# Swapping side chains on a nanobody against adenylate kinase

The target is a bacterial adenylate kinase, an enzyme that interconverts adenine nucleotides.

Target sequence: MHKYIFMGPQGSGKSTQADLLKADFDLVHISVGEIFRWHVTNHTKTAARITRIIDAGQLVPDEVVEEIVASRLQLHDWNYGFILDGFPRNRPQAEFFLESYDIDAVVLLDVPEKIALERIMSRHRSDDTPEAVRGRLADYHSKTKPIIELFSHKELVYRVDAGKGVEEVQREVRERLGFPLNVGSNG

Starting nanobody: QVQLQESGGGLVQPGGSLRLSCSASGSLSSINVVGWYRQALGKQRELVANIARDGSIKYIDSVKGRFTISRDNAKNMVYLQMNSLKPEDTAVYFCNAKRYSILDGYEEYDYWGQGTQVTVSS

Predicted starting complex, target first:
Amino acid sequence: MHKYIFMGPQGSGKSTQADLLKADFDLVHISVGEIFRWHVTNHTKTAARITRIIDAGQLVPDEVVEEIVASRLQLHDWNYGFILDGFPRNRPQAEFFLESYDIDAVVLLDVPEKIALERIMSRHRSDDTPEAVRGRLADYHSKTKPIIELFSHKELVYRVDAGKGVEEVQREVRERLGFPLNVGSNG
Amino acid sequence: QVQLQESGGGLVQPGGSLRLSCSASGSLSSINVVGWYRQALGKQRELVANIARDGSIKYIDSVKGRFTISRDNAKNMVYLQMNSLKPEDTAVYFCNAKRYSILDGYEEYDYWGQGTQVTVSS
């Protein structure tokens, strides 16, 4: 089965690309962000634990995130592949994952800072400034570099130019991973 | 959107006092941690003090008993009262706010002010 991690900063379009790919193939988009949202909106014990941690001014510990991902993967129907999105976010998480799971590729969606910034700012959110967004992008690259190095040493990384249009990026993703470019097309 | 602006820096003699203020353009009620960092010339930026949403306060050892952090969410203000200032406290002081968003998929938002210079001249 096809087992992928999609990586990219905010504004890279990785969730869009994952959704387009799963729409045509037997893949499940496992979004860690959506798992967190589910916990919060359903007021689980996990959400309460996380809220207490962040209200004390602390980041969510890696072990909590790892437990959430592992629990989700234990429920996975292995008749389908998956695209993991939003994890790992640091080297300890990446090392945890590789100790227990195989993957076939890491798709790295490289997006120029200017384009990522334009995409983020176009969402019309009032909680971001260009300076704040640039800081988060720089922080993302700093934290992600060790992860990319780890996966690159295992020859798992496929770098994709995510500055292009949605269809062009999807085409490159499919070509690099060996998927047909036009599923269901009989033309 | 949270924009931070520091004020209150300046030149002071050893043993003197300054009060730094940080004005926020957005609501601080959604912010998980607010605090002050400083960066001396040629050194890395370091935490000085912070105050978490649950009221927890942290100071680095070198400022304990001399500096006091406080926040006023109604006025969107963060303060750092600095007493018994020493030459080693000379630095650019930055206001910082951190928002941890679980609803946006486990994201950290980091907001910084432009900094205010504090100089303690011996």

The site spans helices bearing the target's Phe36, Val40, Ile54 and Arg136, and loops bearing Leu59, Arg89 and Asp127. Numbering runs sequentially along each chain, without an antibody scheme.

Every structure and binding outcome here is computed, not measured. Each trial alters the template, the best design so far. Swapped residues are the nanobody's, and the partners they touch are the target's.

## Trial 1

Problem: What does p.Asp54Asn/p.Leu103Trp do? Asp54 in CDR2 meets Asp55 and Ala56; Leu103 in CDR3 touches Val40 and hydrogen-bonds through its backbone to Arg37.

Solution: The pair is expected to enhance affinity and becomes the template. Those contacts persist, and Trp103 also lies against Arg37. Its broad ring may help, as may removing a negative charge beside Asp55.

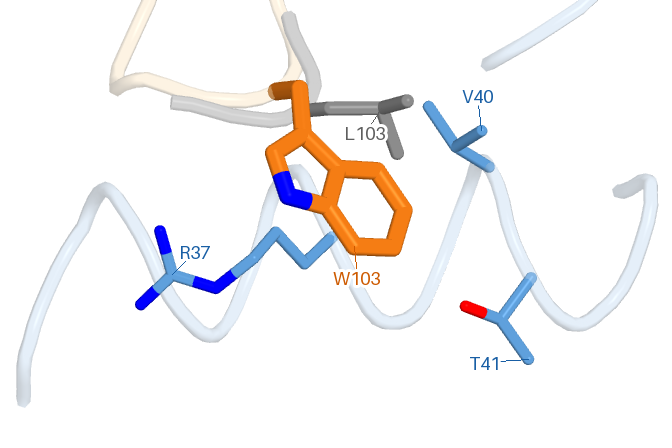
The p.Leu103Trp swap near Arg37 and Val40, with the old side chain gray, the new one orange and target residues blue. Only one of the repeated predictions is pictured each time, with dashes for its possible hydrogen bonds; the description keeps to bonds found in a majority of the models.

## Trial 2

Problem: How does p.Asn54Leu/p.Ile102Pro fare? Asn54 pairs backbones with Asp55, while Ile102 nestles against Phe36, Val40 and Ile50.

Solution: It is strongly disfavored by the calculation, which finds no reliable pose. Proline may distort CDR3 and uncover the hydrophobic patch, though Leu54 could share the blame.

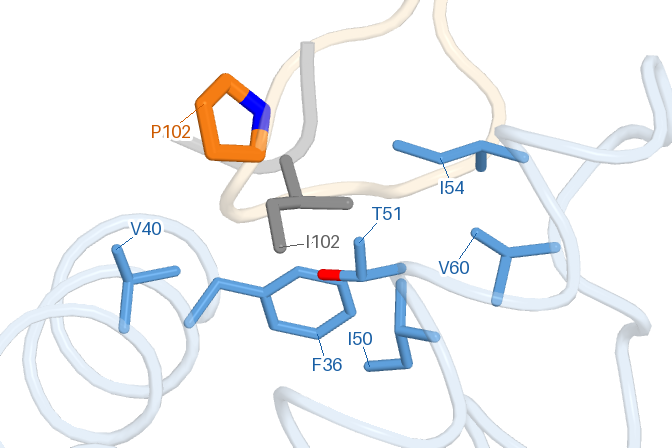
The p.Ile102Pro swap near Phe36, Val40 and Ile50, overlaid on the earlier pose.

## Trial 3

Problem: What about p.Ala52Ser/p.Tyr109Asp? Ala52 in CDR2 touches Ala56, and Tyr109 in CDR3 leans on Arg136.

Solution: The prediction is severely deleterious, with the binder's placement uncertain. Both swaps increase polarity, and Asp109 may also be repelled by Asp127 and Asp128.

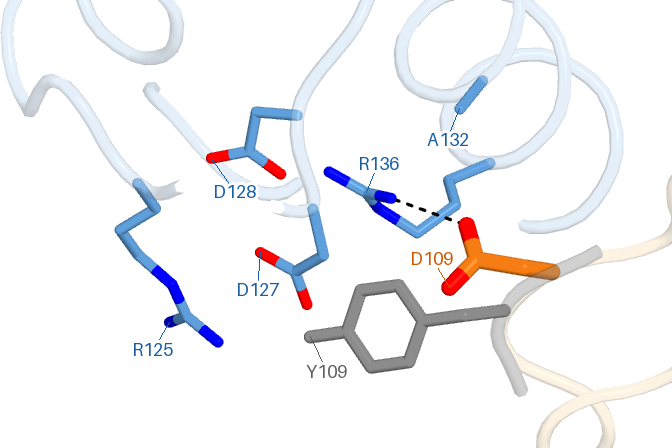
The p.Tyr109Asp swap near Asp127, Asp128 and Arg136.

## Trial 4

Problem: Does p.Val33Leu/p.Tyr111Ser matter? Val33 in CDR1 rests on Gly57; Tyr111 in CDR3 grazes Asp127.

Solution: It is predicted to be neutral, so the template stays. Leu33 still reaches Gly57, Ser111 has no lasting partner, and the binder's Asp104 loses its salt bridge to Arg125. Both positions seem fairly tolerant.

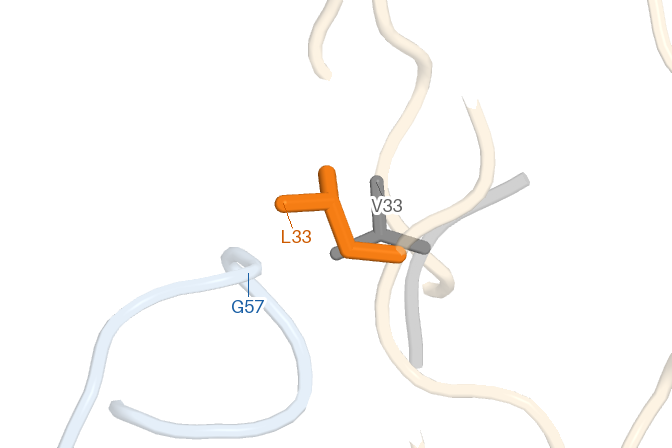
The p.Val33Leu swap beside Gly57.

## Trial 5

Problem: What follows from p.Asp110Val alone? This CDR3 aspartate only brushes Ala132.

Solution: The swap is favored by the calculation and carried forward. Valine makes equally little contact, so the contacts offer no explanation. Shedding a charge or steadying the loop might be responsible.

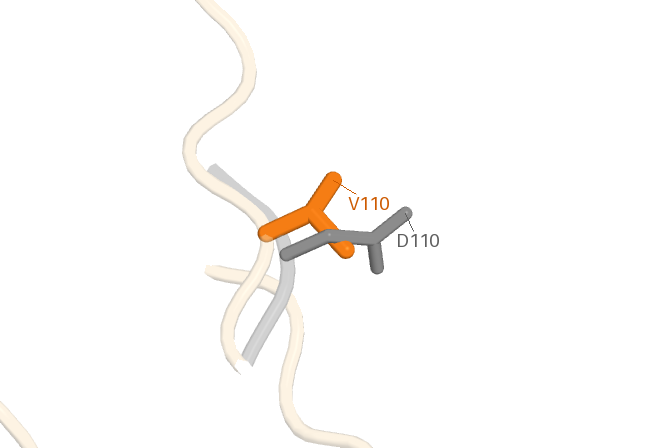
The p.Asp110Val swap, with no target residue close enough to draw.

## Trial 6

Problem: How does CDR3 take p.Ser101Asn/p.Glu107Gly? Ser101 has no regular partner; Glu107 forms a salt bridge with Arg89.

Solution: The modelled interface deteriorates sharply. Asn101 skims Asp127, and Gly107 hardly reaches Arg89. Losing the charge pair and loosening the loop are plausible causes, but Asn101 may contribute.

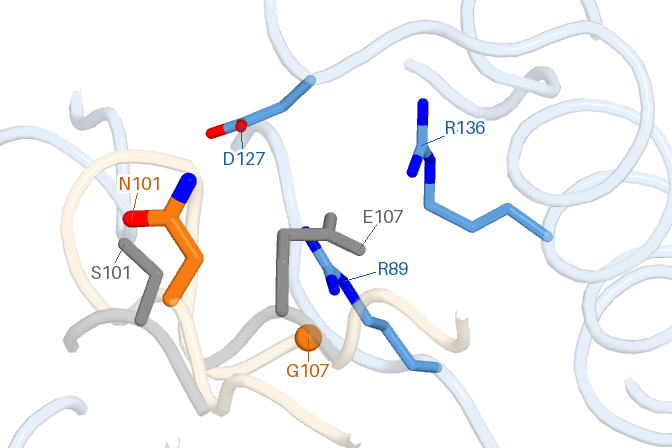
The p.Ser101Asn/p.Glu107Gly swaps with Arg89, Asp127 and Arg136.

## Trial 7

Problem: What comes of p.Tyr100Asn/p.Gly105Tyr in CDR3? Tyr100 covers Ile54, Gly57, Gln58 and Leu59; Gly105's backbone hydrogen-bonds to Arg89.

Solution: This is expected to reduce affinity greatly. Asn100 retains only Ile54. Tyr105 gains contacts including Val32, Phe36 and Gly86, but the binder's Tyr106 loses Val32 and its hydrogen bond to Arg89, suggesting the neighboring rings compete.

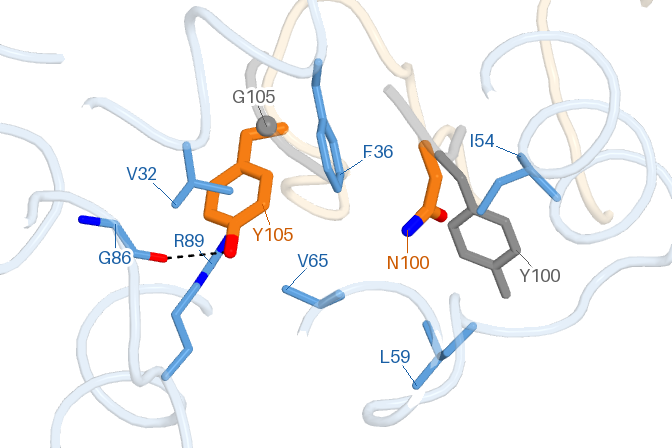
The p.Tyr100Asn/p.Gly105Tyr swaps amid Phe36, Ile54, Leu59 and Arg89.

## Trial 8

Problem: What is the effect of p.Ser56Thr/p.Ser101Asn? Neither serine, in CDR2 and CDR3 respectively, consistently touches the target.

Solution: The calculation disfavors the pair. The replacements make no stable contacts either, leaving the result unexplained, though Asn101 has now featured in two setbacks.

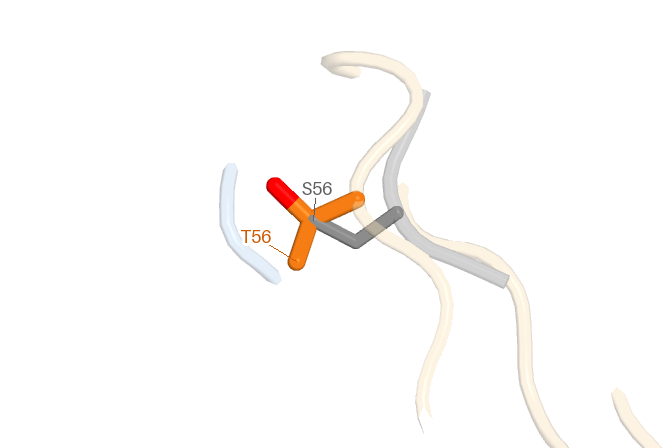
The p.Ser56Thr swap, with no target residue within drawing range.

## Trial 9

Problem: Where does p.Asn32Ser/p.Gly105Tyr lead? Asn32 in CDR1 touches Ile54 and hydrogen-bonds to its backbone; Gly105 bonds to Arg89.

Solution: The combination is predicted to be deleterious. Ser32 keeps the touch but drops the bond. Tyr105 reaches Val32, Phe36 and Val65, and the binder's Tyr106 suffers the same losses as in trial 7, again suggesting crowding.

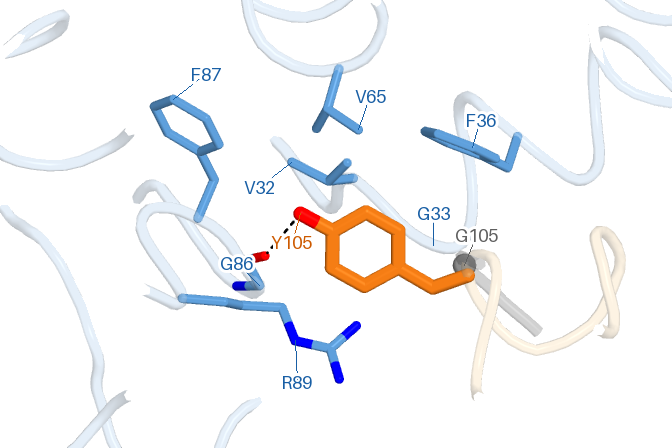
The p.Gly105Tyr swap among Val32, Phe36, Val65 and Arg89.

## Trial 10

Problem: How about p.Gly105Thr/p.Glu107Trp? Both original residues hold Arg89, by a backbone hydrogen bond and a salt bridge respectively.

Solution: The modelled interface deteriorates markedly. Trp107 lies against Arg89, but both polar links vanish, and the binder's Tyr106 leaves Val60 and Val65. The added bulk probably displaces the loop.

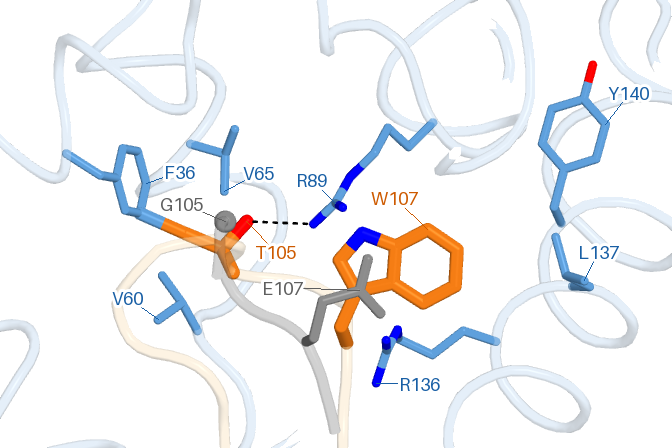
The p.Gly105Thr/p.Glu107Trp swaps near Val60, Val65 and Arg89, with the old binder overlaid on the new pose.

## Trial 11

Problem: What happens with p.Asn54Lys/p.Tyr106Glu? Asn54 adjoins Asp55 and Ala56. Tyr106 sits among Val32, Phe36, Val60 and Val65, hydrogen-bonding to Arg89 and Gln93.

Solution: The calculation heavily disfavors it and yields no trustworthy pose. Burying glutamate in a largely hydrophobic pocket is probably costly, although Lys54's part is unknown.

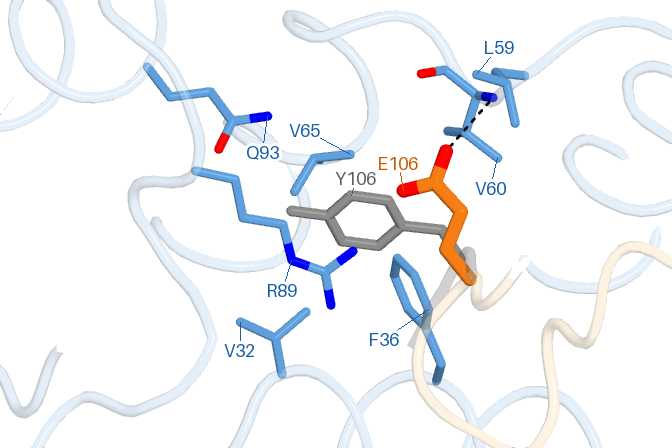
The p.Tyr106Glu swap near Phe36, Val60, Val65 and Arg89.

## Trial 12

Problem: What does p.Ile31Phe/p.Tyr106Leu bring? Ile31 in CDR1 has no steady partner, while Tyr106 occupies the pocket just described.

Solution: The modelled interface improves, giving a new template. Phe31 finds no partner, and Leu106 touches just Phe36 and Val60. The binder's Tyr111 gains Ala132 and a hydrogen bond to Asp127's backbone, while its Tyr100 releases Gly57 and Gln58. The loop may settle more comfortably, but neither swap can claim sole credit.

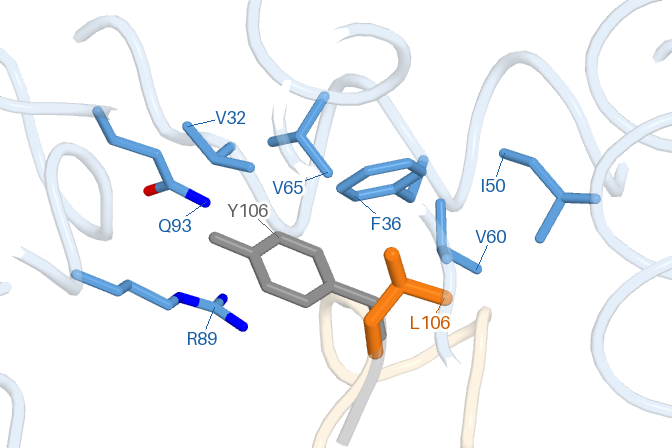
The p.Tyr106Leu swap near Phe36, Val60 and Arg89.

## Trial 13

Problem: How does p.Leu106Tyr/p.Glu107Gly compare? Leu106 touches Phe36 and Val60, and Glu107 now rests against Arg136.

Solution: It is expected to reduce affinity. Tyr106 recovers its earlier contacts, but Gly107 leaves Arg136 and the binder's Ile102 loses Ile54. The restored tyrosine apparently cannot compensate.

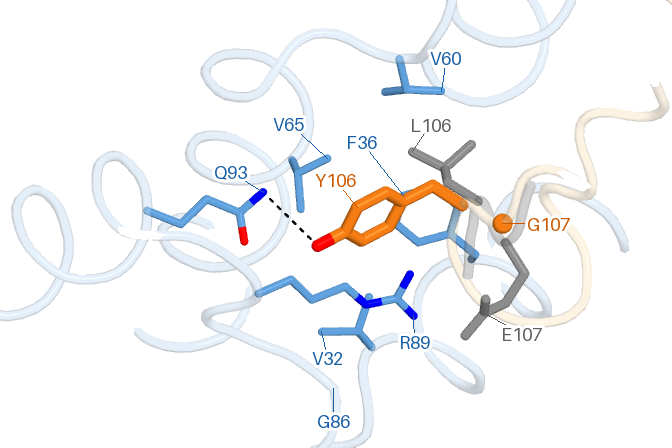
The p.Leu106Tyr/p.Glu107Gly swaps with Phe36, Val60, Arg89 and Gln93.

## Trial 14

Problem: What results from p.Trp103Leu/p.Val110Asp, which restores two starting residues? Trp103 lies on Arg37 and Val40; Val110 grazes Ala132.

Solution: The pair is predicted to be strongly deleterious. The contact partners are unchanged and do not explain why. The result agrees with trial 5's preference for Val110, while tryptophan's share remains unresolved.

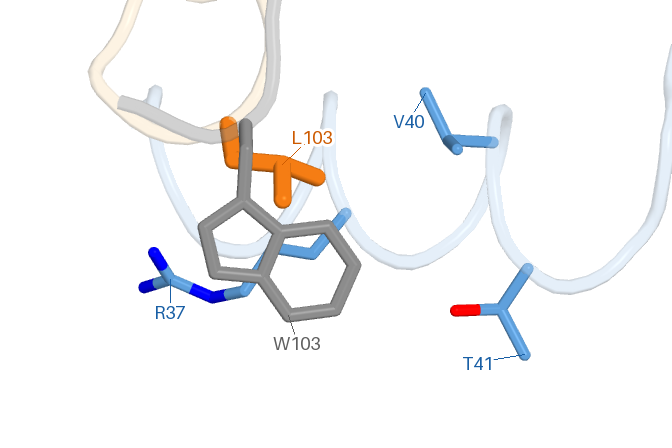
The p.Trp103Leu swap beside Arg37, Val40 and Thr41.

## Trial 15

Problem: What does p.Glu107Gly do by itself? Glu107 lies against Arg136.

Solution: The swap is disfavored by the calculation. Gly107 gives up Arg136 and scarcely meets Arg89. An acidic side chain likely suits this spot between two arginines, and its loss could account for much of trial 13.

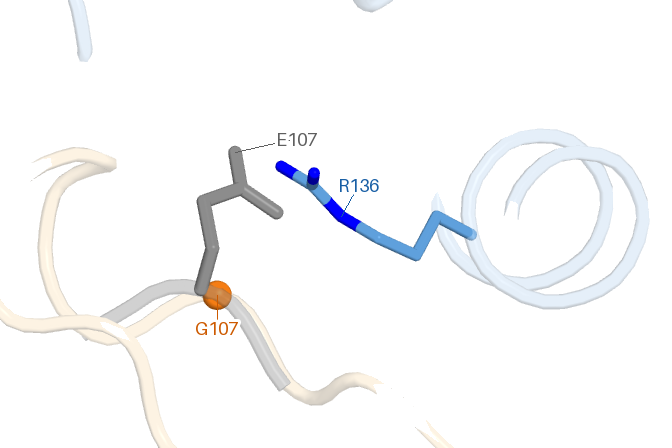
The p.Glu107Gly swap beside Arg136.

## What this target wants

The best design comes from trial 12 and carries p.Ile31Phe/p.Asp54Asn/p.Leu103Trp/p.Tyr106Leu/p.Asp110Val. It is predicted to bind far better than the start, with a confidently modelled interface.

Final nanobody: QVQLQESGGGLVQPGGSLRLSCSASGSLSSFNVVGWYRQALGKQRELVANIARNGSIKYIDSVKGRFTISRDNAKNMVYLQMNSLKPEDTAVYFCNAKRYSIWDGLEEYVYWGQGTQVTVSS

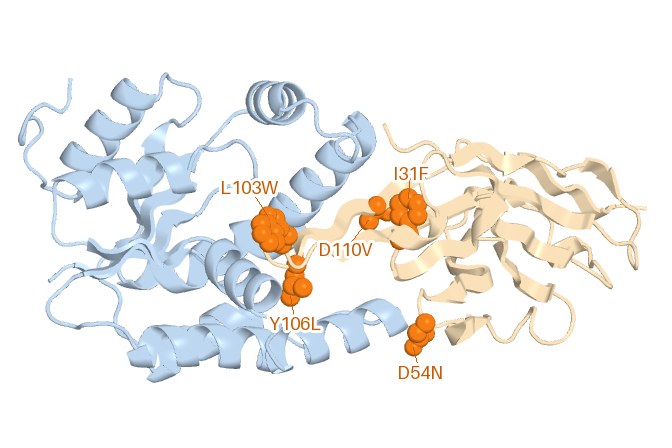
The final complex, with the target pale blue, the binder pale orange and side chains changed from the start as orange spheres.

CDR3 carries most of the interface. The predictions favor hydrophobic binder residues against the target's Phe36, Val40, Ile54 and Val60: Tyr100, Ile102, Trp103 and Leu106. They also favor a compact Gly105 at the target's Arg89, with Glu107 and Tyr109 against its Arg136. In CDR2, Arg53 and Asn54 hold the target's Asp55. Valine is preferred to aspartate at binder position 110, despite minimal contact.

The clearest swap to avoid is glycine at binder position 107. Judging only from paired swaps, the predictions also discourage bulk at 105, proline at 102, asparagine at 100 or 101, and acidic side chains at 106 or 109.